Side-chain replacements in a minibinder against a DUF4142 protein

The target is a DUF4142 domain-containing protein from Hyphomicrobiales, with this sequence: MTQSSTIRLAIVAVTALAFNSFPITGSAQDNALSPQEFADTAAASNTFEIEADGVAMEKAKDEAARTFAKDMISDHENAGLALAMAAKEDNIQVDVTLDEQHRKQLDALKAASETDFDQAYLSTQVLAHEEAVKLFDEYAQSNNSGALKSFAEKTLGTLRAHNVRIHGLTKK

The starting minibinder has this sequence: QDFREYFNDEEEFERFFSILGDVIEKLIEEFKENDVNFSLEEIYEKLLKYVDDSEEGKQIARRAAARLHRYLQRLKEER

Folding the sequences together gives this model.
């Protein structure tokens, strides 16, 4: 159970740390993110989703997981363009690069063994979609205005549907 | 790093590339030779001109733009 077990435990640990993470952007309890903070956080999350699903298309053995990954790539590529267009309308430049935390999560998925991958992927997707629903819901209900708020409002239903699907795929 | 790797199988790549291959290659060449940094919206608008005016055509342009943008961002980071 030394460092070699870390690959299997790292996926679990990354998942647990994501639950224990502070809100990515929130420092004030009474407001949603600024438009810039929302756009950057949503873009990083969306980039991570597409990258993680690409890994699943290569490595997942469970057909339901592969079907989920394929659908997520399509929906999140559409969402990424909608985000970029909404940000442009609001005069916001979006940073689509992965932050360090998402890069570590992606690396852990890439490193997962053949036997561990499907569970690691599904667990990662549960956490990622729970966080995305929270982020979009908070921004959609905020006092913000503009195209980014409209984008959050329009996308929230899709993210909730994704969240229901991924919880249905996870096993105990 | 090859742009083809951004597609999950050869059949998908060939479908997209048969429609958009020439413009995609031109955009990659402009990035590499002229250091042109295309936004996702700019790529989408350029690709949209080469698909038919249907939901399927627009979806082809959206997906190709997303993948080309990711590829070019990766190349930019490698510099």
């Amino acid at each position: 159970m030394t460092q070699s077990s870390t690959i299997r435990l790292a996926i679990v640990a990354v998942t647990a740390l994501a639950f224990n993470s502070f809100p990515i952007t929130g420092s004030a309890q009474d407001n949603a993110l600024s438009p810039q903070e929302f756009a950057d956080t949503a873009a990083a999350s969306n980039t991570f989703e597409i990258e993680a699903d690409g890994v699943a298309m290569e490595k997942a053995k469970d057909e339901a997981a592969r079907t989920f990954a394929k659908d997520m790539i399509s929906d999140h590529e559409n969402a990424g363009l909608a985000l970029a267009m909404a940000a442009k309308e609001d005069n916001i430049q979006v940073d689509v690069t992965l932050d360090e935390q998402h890069r570590k999560q992606l690396d852990a998925l890439k490193a997962a063994s053949e036997t561990d991958f499907d569970q690691a992927y599904l667990s990662t997707q549960v956490l990622a979609h729970e966080e995305a629903v929270k982020l979009f819901d908070e921004y959609a209900q905020s006092n913000n205005s503009g195209a980014l708020k409209s984008f959050a409002e329009k996308t929230l239903g899709t993210l909730r549907a994704h969240n229901v699907r991924i919880h249905g795929l996870t096993k105990k | 790093q090859d742009f083809r790797e951004y597609f999950n199988d050869e059949e998908e790549f060939e479908r997209f590339f048969s429609i958009l291959g020439d413009v995609i290659e031109k955009l990659i060449e402009e990035f590499k030779e002229n250091d042109v940094n295309f936004s996702l919206e700019e790529i989408y608008e350029k690709l949209l001109k080469y698909v038919d005016d249907s939901e399927e055509g627009k979806q082809i342009a959206r997906r190709a733009a997303a993948r080309l943008h990711r590829y070019l961002q990766r190349l930019k980071e490698e510099r």

All structures and outcomes here are computed rather than measured, with effects on binding judged from how the modelled interfaces score.

1. We begin with R70H, and predicted affinity falls sharply relative to the starting design, our current lead. In the lead, R70 on the binder's third helix rests against the target's I50. With histidine there, the complex can no longer be modelled reliably. Histidine is shorter and mostly uncharged, so it may lose both the reach to I50 and an attraction to nearby target glutamates.

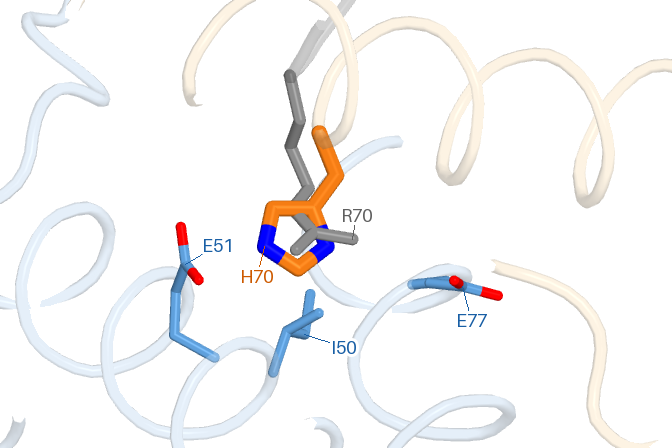
R70H beside target I50, E51 and E77, with the old side chain in gray, the new one in orange and target residues in blue. Throughout, dashed lines are the polar contacts of just the one model drawn; the description keeps to bonds found in a majority of the models.

2. R70Y is also predicted to weaken binding greatly. Tyrosine could in principle cover a hydrophobic residue like the target's I50, yet this variant finds no dependable position on the target. A nonpolar surface alone seems insufficient to stand in for arginine.

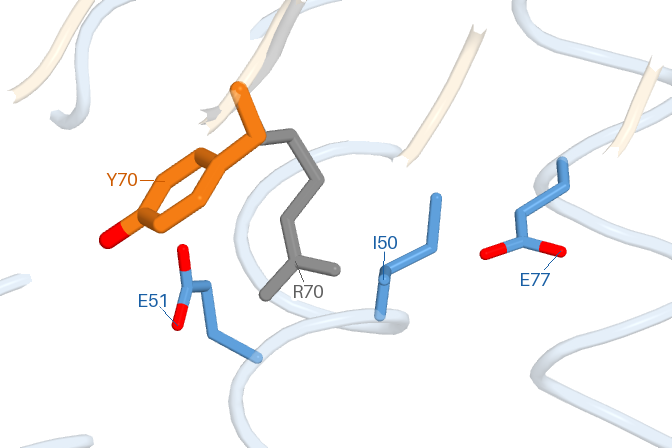
R70Y, laid onto the earlier design's pose, near target I50, E51 and E77.

3. Earlier in the same helix, R62F is expected to hurt badly. The binder's R62 lies against target L81, which L40 and Y44 on the binder's second helix also touch. Phenylalanine looks like a natural partner for leucine, but the placement of the binder becomes uncertain. Perhaps a rigid ring cannot fit this shared space.

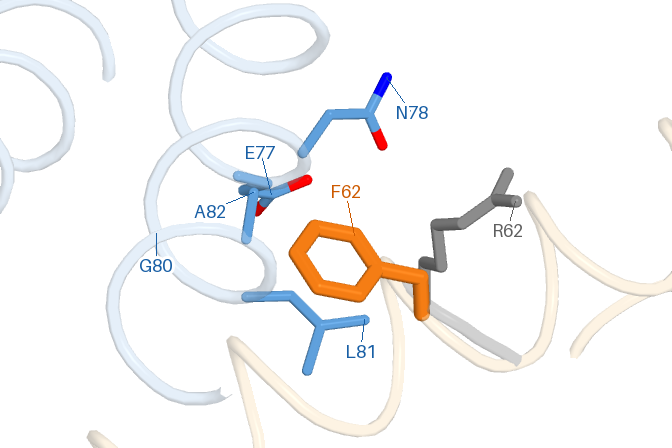
R62F, superimposed on the earlier pose, with target E77, N78, G80, L81 and A82.

4. With R70W, predicted affinity drops steeply. Tryptophan offers still more surface to the target's I50, but no trustworthy complex emerges. Rings of different sizes have now all fared poorly here, which suggests that the site favors arginine's flexibility, its positive charge, or both.

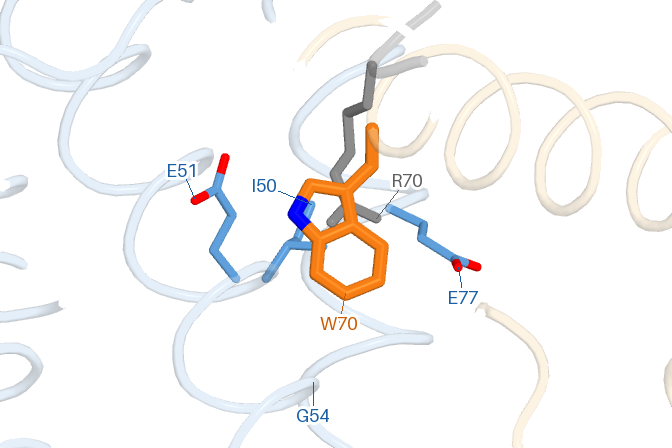
R70W with target I50, E51, G54 and E77.

5. The replacement R67N is expected to reduce affinity considerably. In the lead, R67 on the third helix lies along the target's E77 and forms a salt bridge with it. Asparagine is short and neutral and cannot make that charge pair, a likely reason why this variant has no well-defined binding mode.

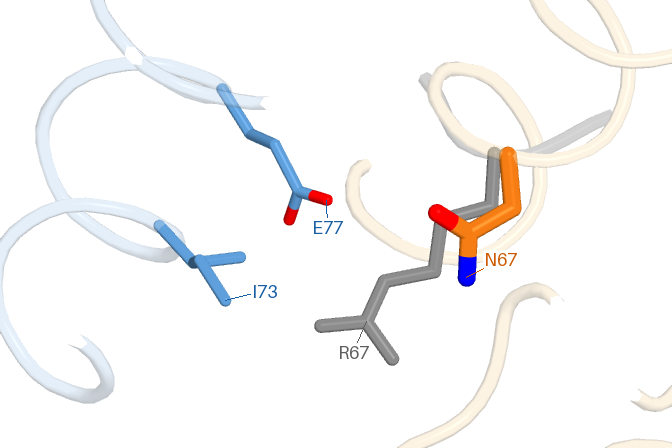
R67N near target I73 and E77.

6. On the second helix, E41K is predicted to weaken binding a great deal. The binder's E41 sits against target A84 and K88. Lysine would bring a positive charge close to K88, and repulsion may be why the model cannot settle on an arrangement of the chains.

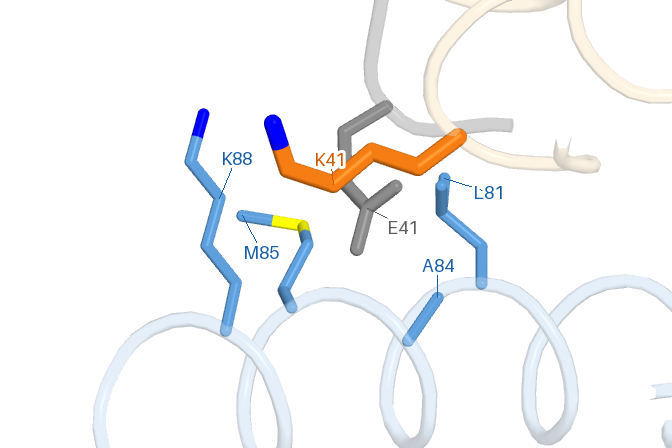
E41K with target L81, A84, M85 and K88.

7. For R74P, the predicted loss of affinity is large. The binder's R74 makes a salt bridge with target E51, and with proline the docking becomes unreliable. Proline removes the charge and also tends to disrupt a helix, and we cannot tell which matters more.

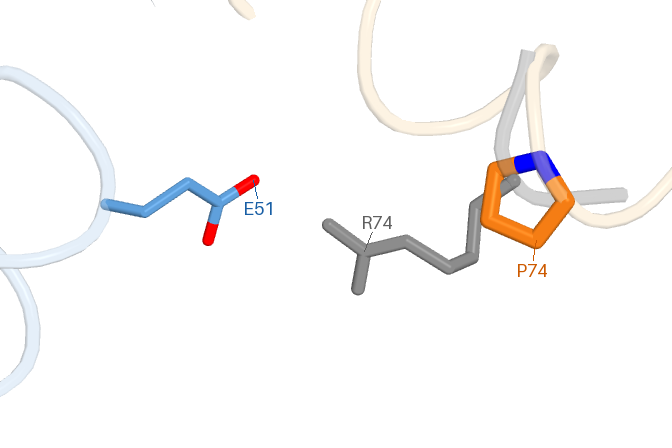
R74P, placed on the earlier design's pose, near target E51.

8. The double replacement R67Y/E77D is expected to hurt severely. The binder's own E77, late in the third helix, only grazes target T97, whereas R67 pairs with the target's E77. The variant yields no credible complex. Losing that salt bridge would fit the result for R67N, but the effects of these replacements cannot be separated.

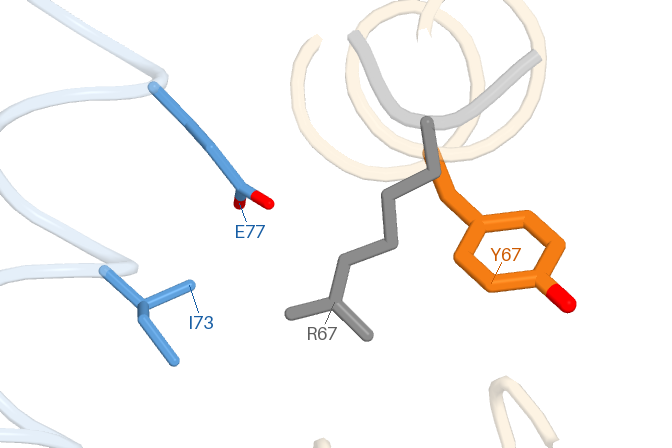
R67Y beside target I73 and E77.

9. Predicted affinity falls far below the current lead's with L40T/R67N. Threonine offers target L81 less hydrophobic surface than the binder's L40 does, and asparagine again gives up the bridge to target E77. The binder's position is left unresolved. Since R67N does that alone, we learn little about L40T.

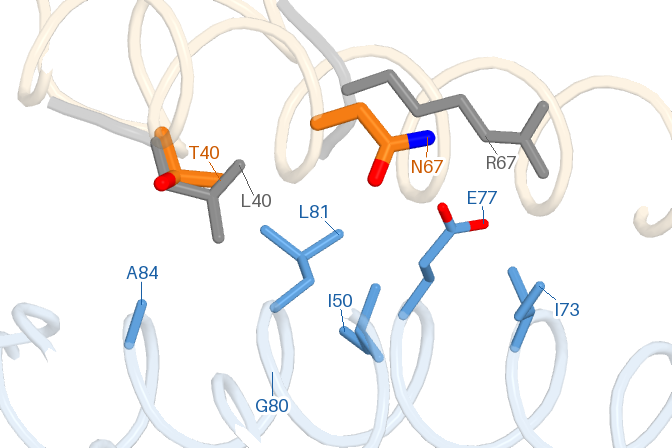
L40T/R67N, overlaid on the earlier pose, with target I50, I73, E77, G80, L81 and A84.

10. R62D is predicted to weaken binding markedly, and no convincing complex forms in the model. Where the binder's arginine leans on target L81, aspartate would put a negative charge near both that leucine and the target's E77. Either neighbor could make it unfavorable.

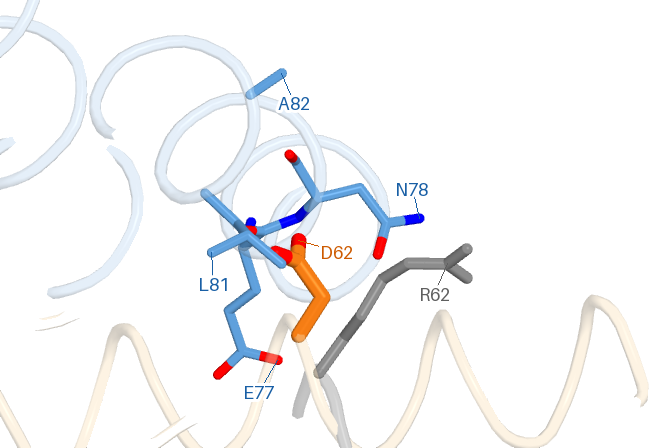
R62D, set onto the earlier pose, near target E77, N78, L81 and A82.

11. Y44L is expected to reduce affinity substantially. The binder's Y44 helps cover target L81, and with leucine the predicted arrangement becomes doubtful. Leucine is still hydrophobic, so the tyrosine's length or broad ring is probably what counts.

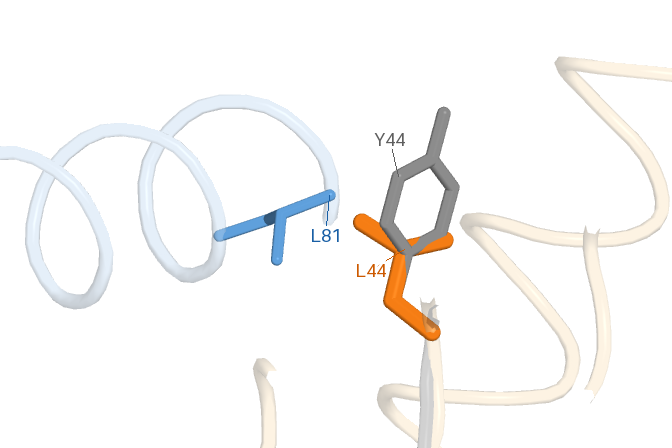
Y44L, mapped onto the earlier pose, beside target L81.

12. With E41A, predicted affinity rises, and this variant becomes the current lead. Glutamate lay against target A84 and K88, while alanine only brushes A84, M85 and K88. Elsewhere, the binder's E45 gains a salt bridge to K88, and its H69 and Q73 meet V96 in a target loop, although binder Q59 loses its hydrogen bond to target N78. A small side chain may let the helices settle more favorably, which the long, positive lysine would not allow.

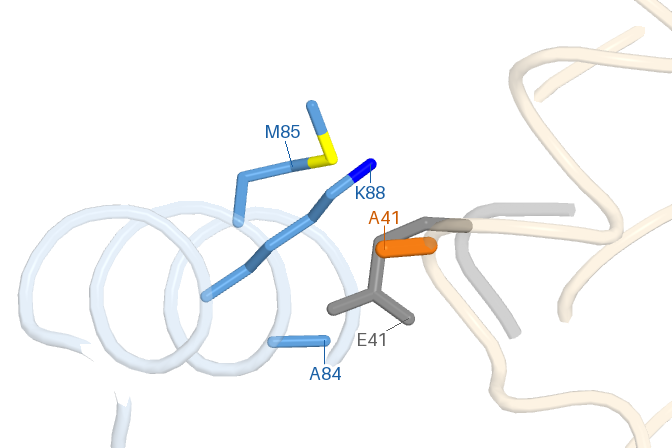
E41A with target A84, M85 and K88.

13. On this new lead, R62K leaves predicted affinity about the same, so we keep arginine. Lysine touches target L81 just as arginine does. Both have a flexible hydrocarbon stem and a positive tip, which probably makes them interchangeable here.

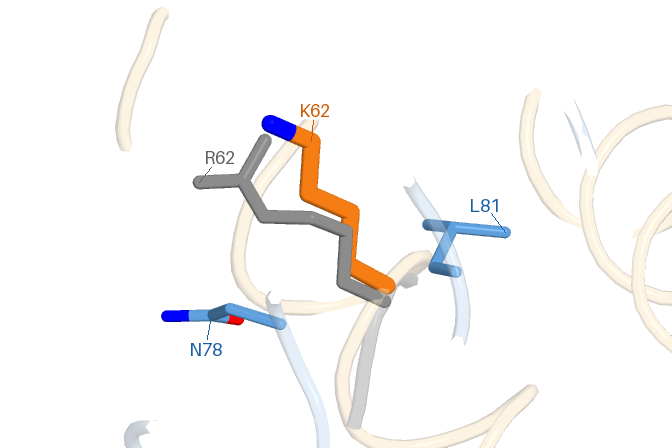
R62K near target N78 and L81.

14. F16Y/Q73V is expected to enhance affinity, and both replacements are carried into the current lead. Position 16, on the binder's first helix, has no consistent contact with the target as either residue. On the third helix, Q73 rests on target V96, whereas valine only skims V96 and T97. These contacts do not explain the gain, and neither replacement can take the credit alone.

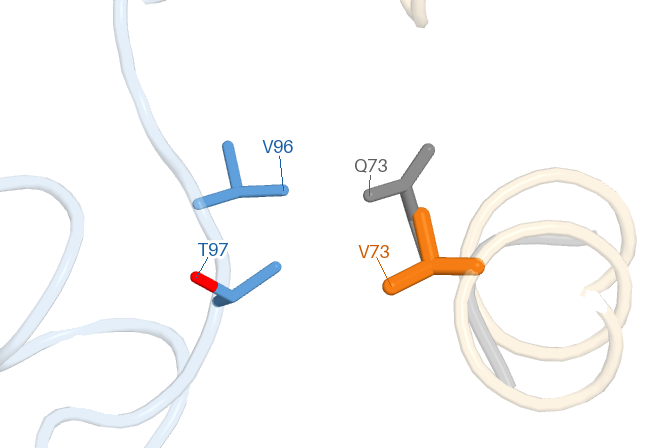
Q73V beside target V96 and T97.

15. F38L makes essentially no difference to predicted binding and is not kept. This position lies in a binder loop, and neither phenylalanine nor leucine steadily touches the target. That distance from the interface probably explains the tolerance.

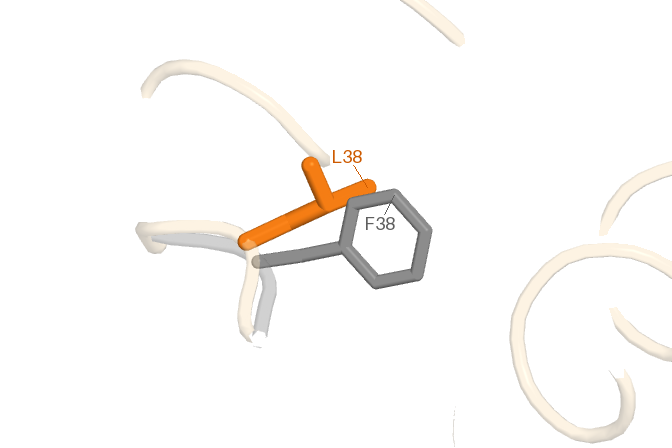
F38L, with no target residue close enough to be drawn.

16. R62T is predicted to strengthen binding greatly, and this variant takes the lead. Threonine keeps the contact that arginine makes with target L81, so the contacts alone do not account for the gain. A compact, neutral side chain with a methyl group may fit beside the leucine better than long arginine or lysine, without phenylalanine's bulk or aspartate's charge. Those last two were tried on the starting design, however, so the comparison is imperfect.

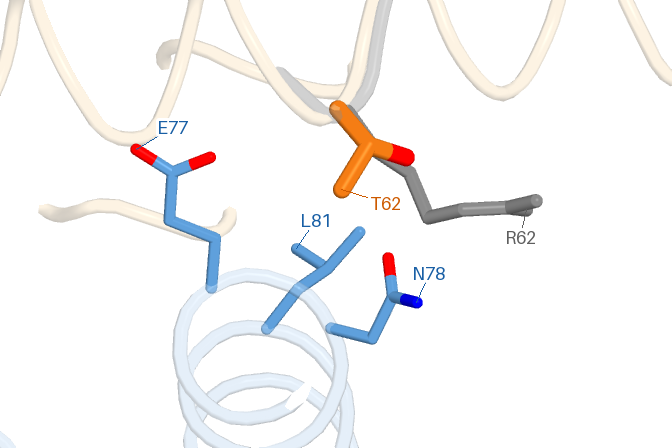
R62T with target E77, N78 and L81.

The best design overall carries F16Y/E41A/R62T/Q73V. Its interface is modelled with confidence, and its predicted affinity is far above that of the starting design. Its sequence is: QDFREYFNDEEEFERYFSILGDVIEKLIEEFKENDVNFSLAEIYEKLLKYVDDSEEGKQIATRAAARLHRYLVRLKEER

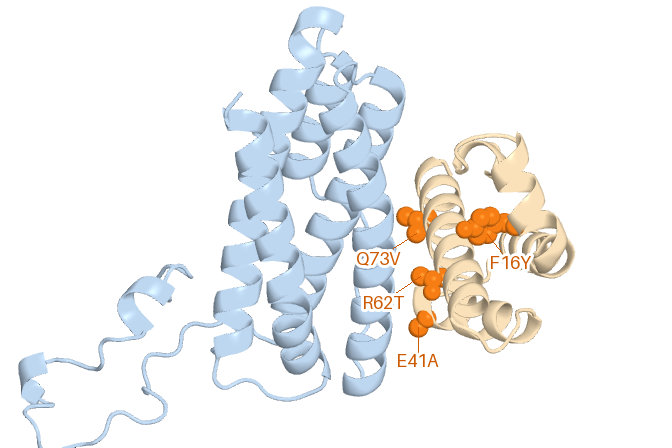
The whole final complex, with the target in pale blue, the binder in pale orange and side chains that differ from the start as orange spheres.

So what does this target want? The predictions favor a close, largely nonpolar fit around its L81 and A84. The binder's L40, Y44 and T62 cover L81, while L40 and A41 meet A84. The preferred choices are tyrosine at 44, a small residue at 41 and compact, neutral threonine at 62. Further along the interface, binder H69 rests on target V96.

Around that patch, the predictions favor complementary charges on long side chains. In the final model, the binder's R63 and R67 form salt bridges with target E77, and R63 also hydrogen-bonds to target S74 and N78. Binder R70 lies against target I50 and pairs with E51, the partner of binder R74 in the starting design. On the second helix, the binder's E45 pairs with target K88.

The predictions argue against rings at binder position 70, loss of the arginine at 67, proline at 74, lysine at 41, leucine at 44, and phenylalanine or aspartate at 62. All of these were tried on the starting design and left the complex too uncertain to model, so the warnings are firmer than the reasons we can offer for them.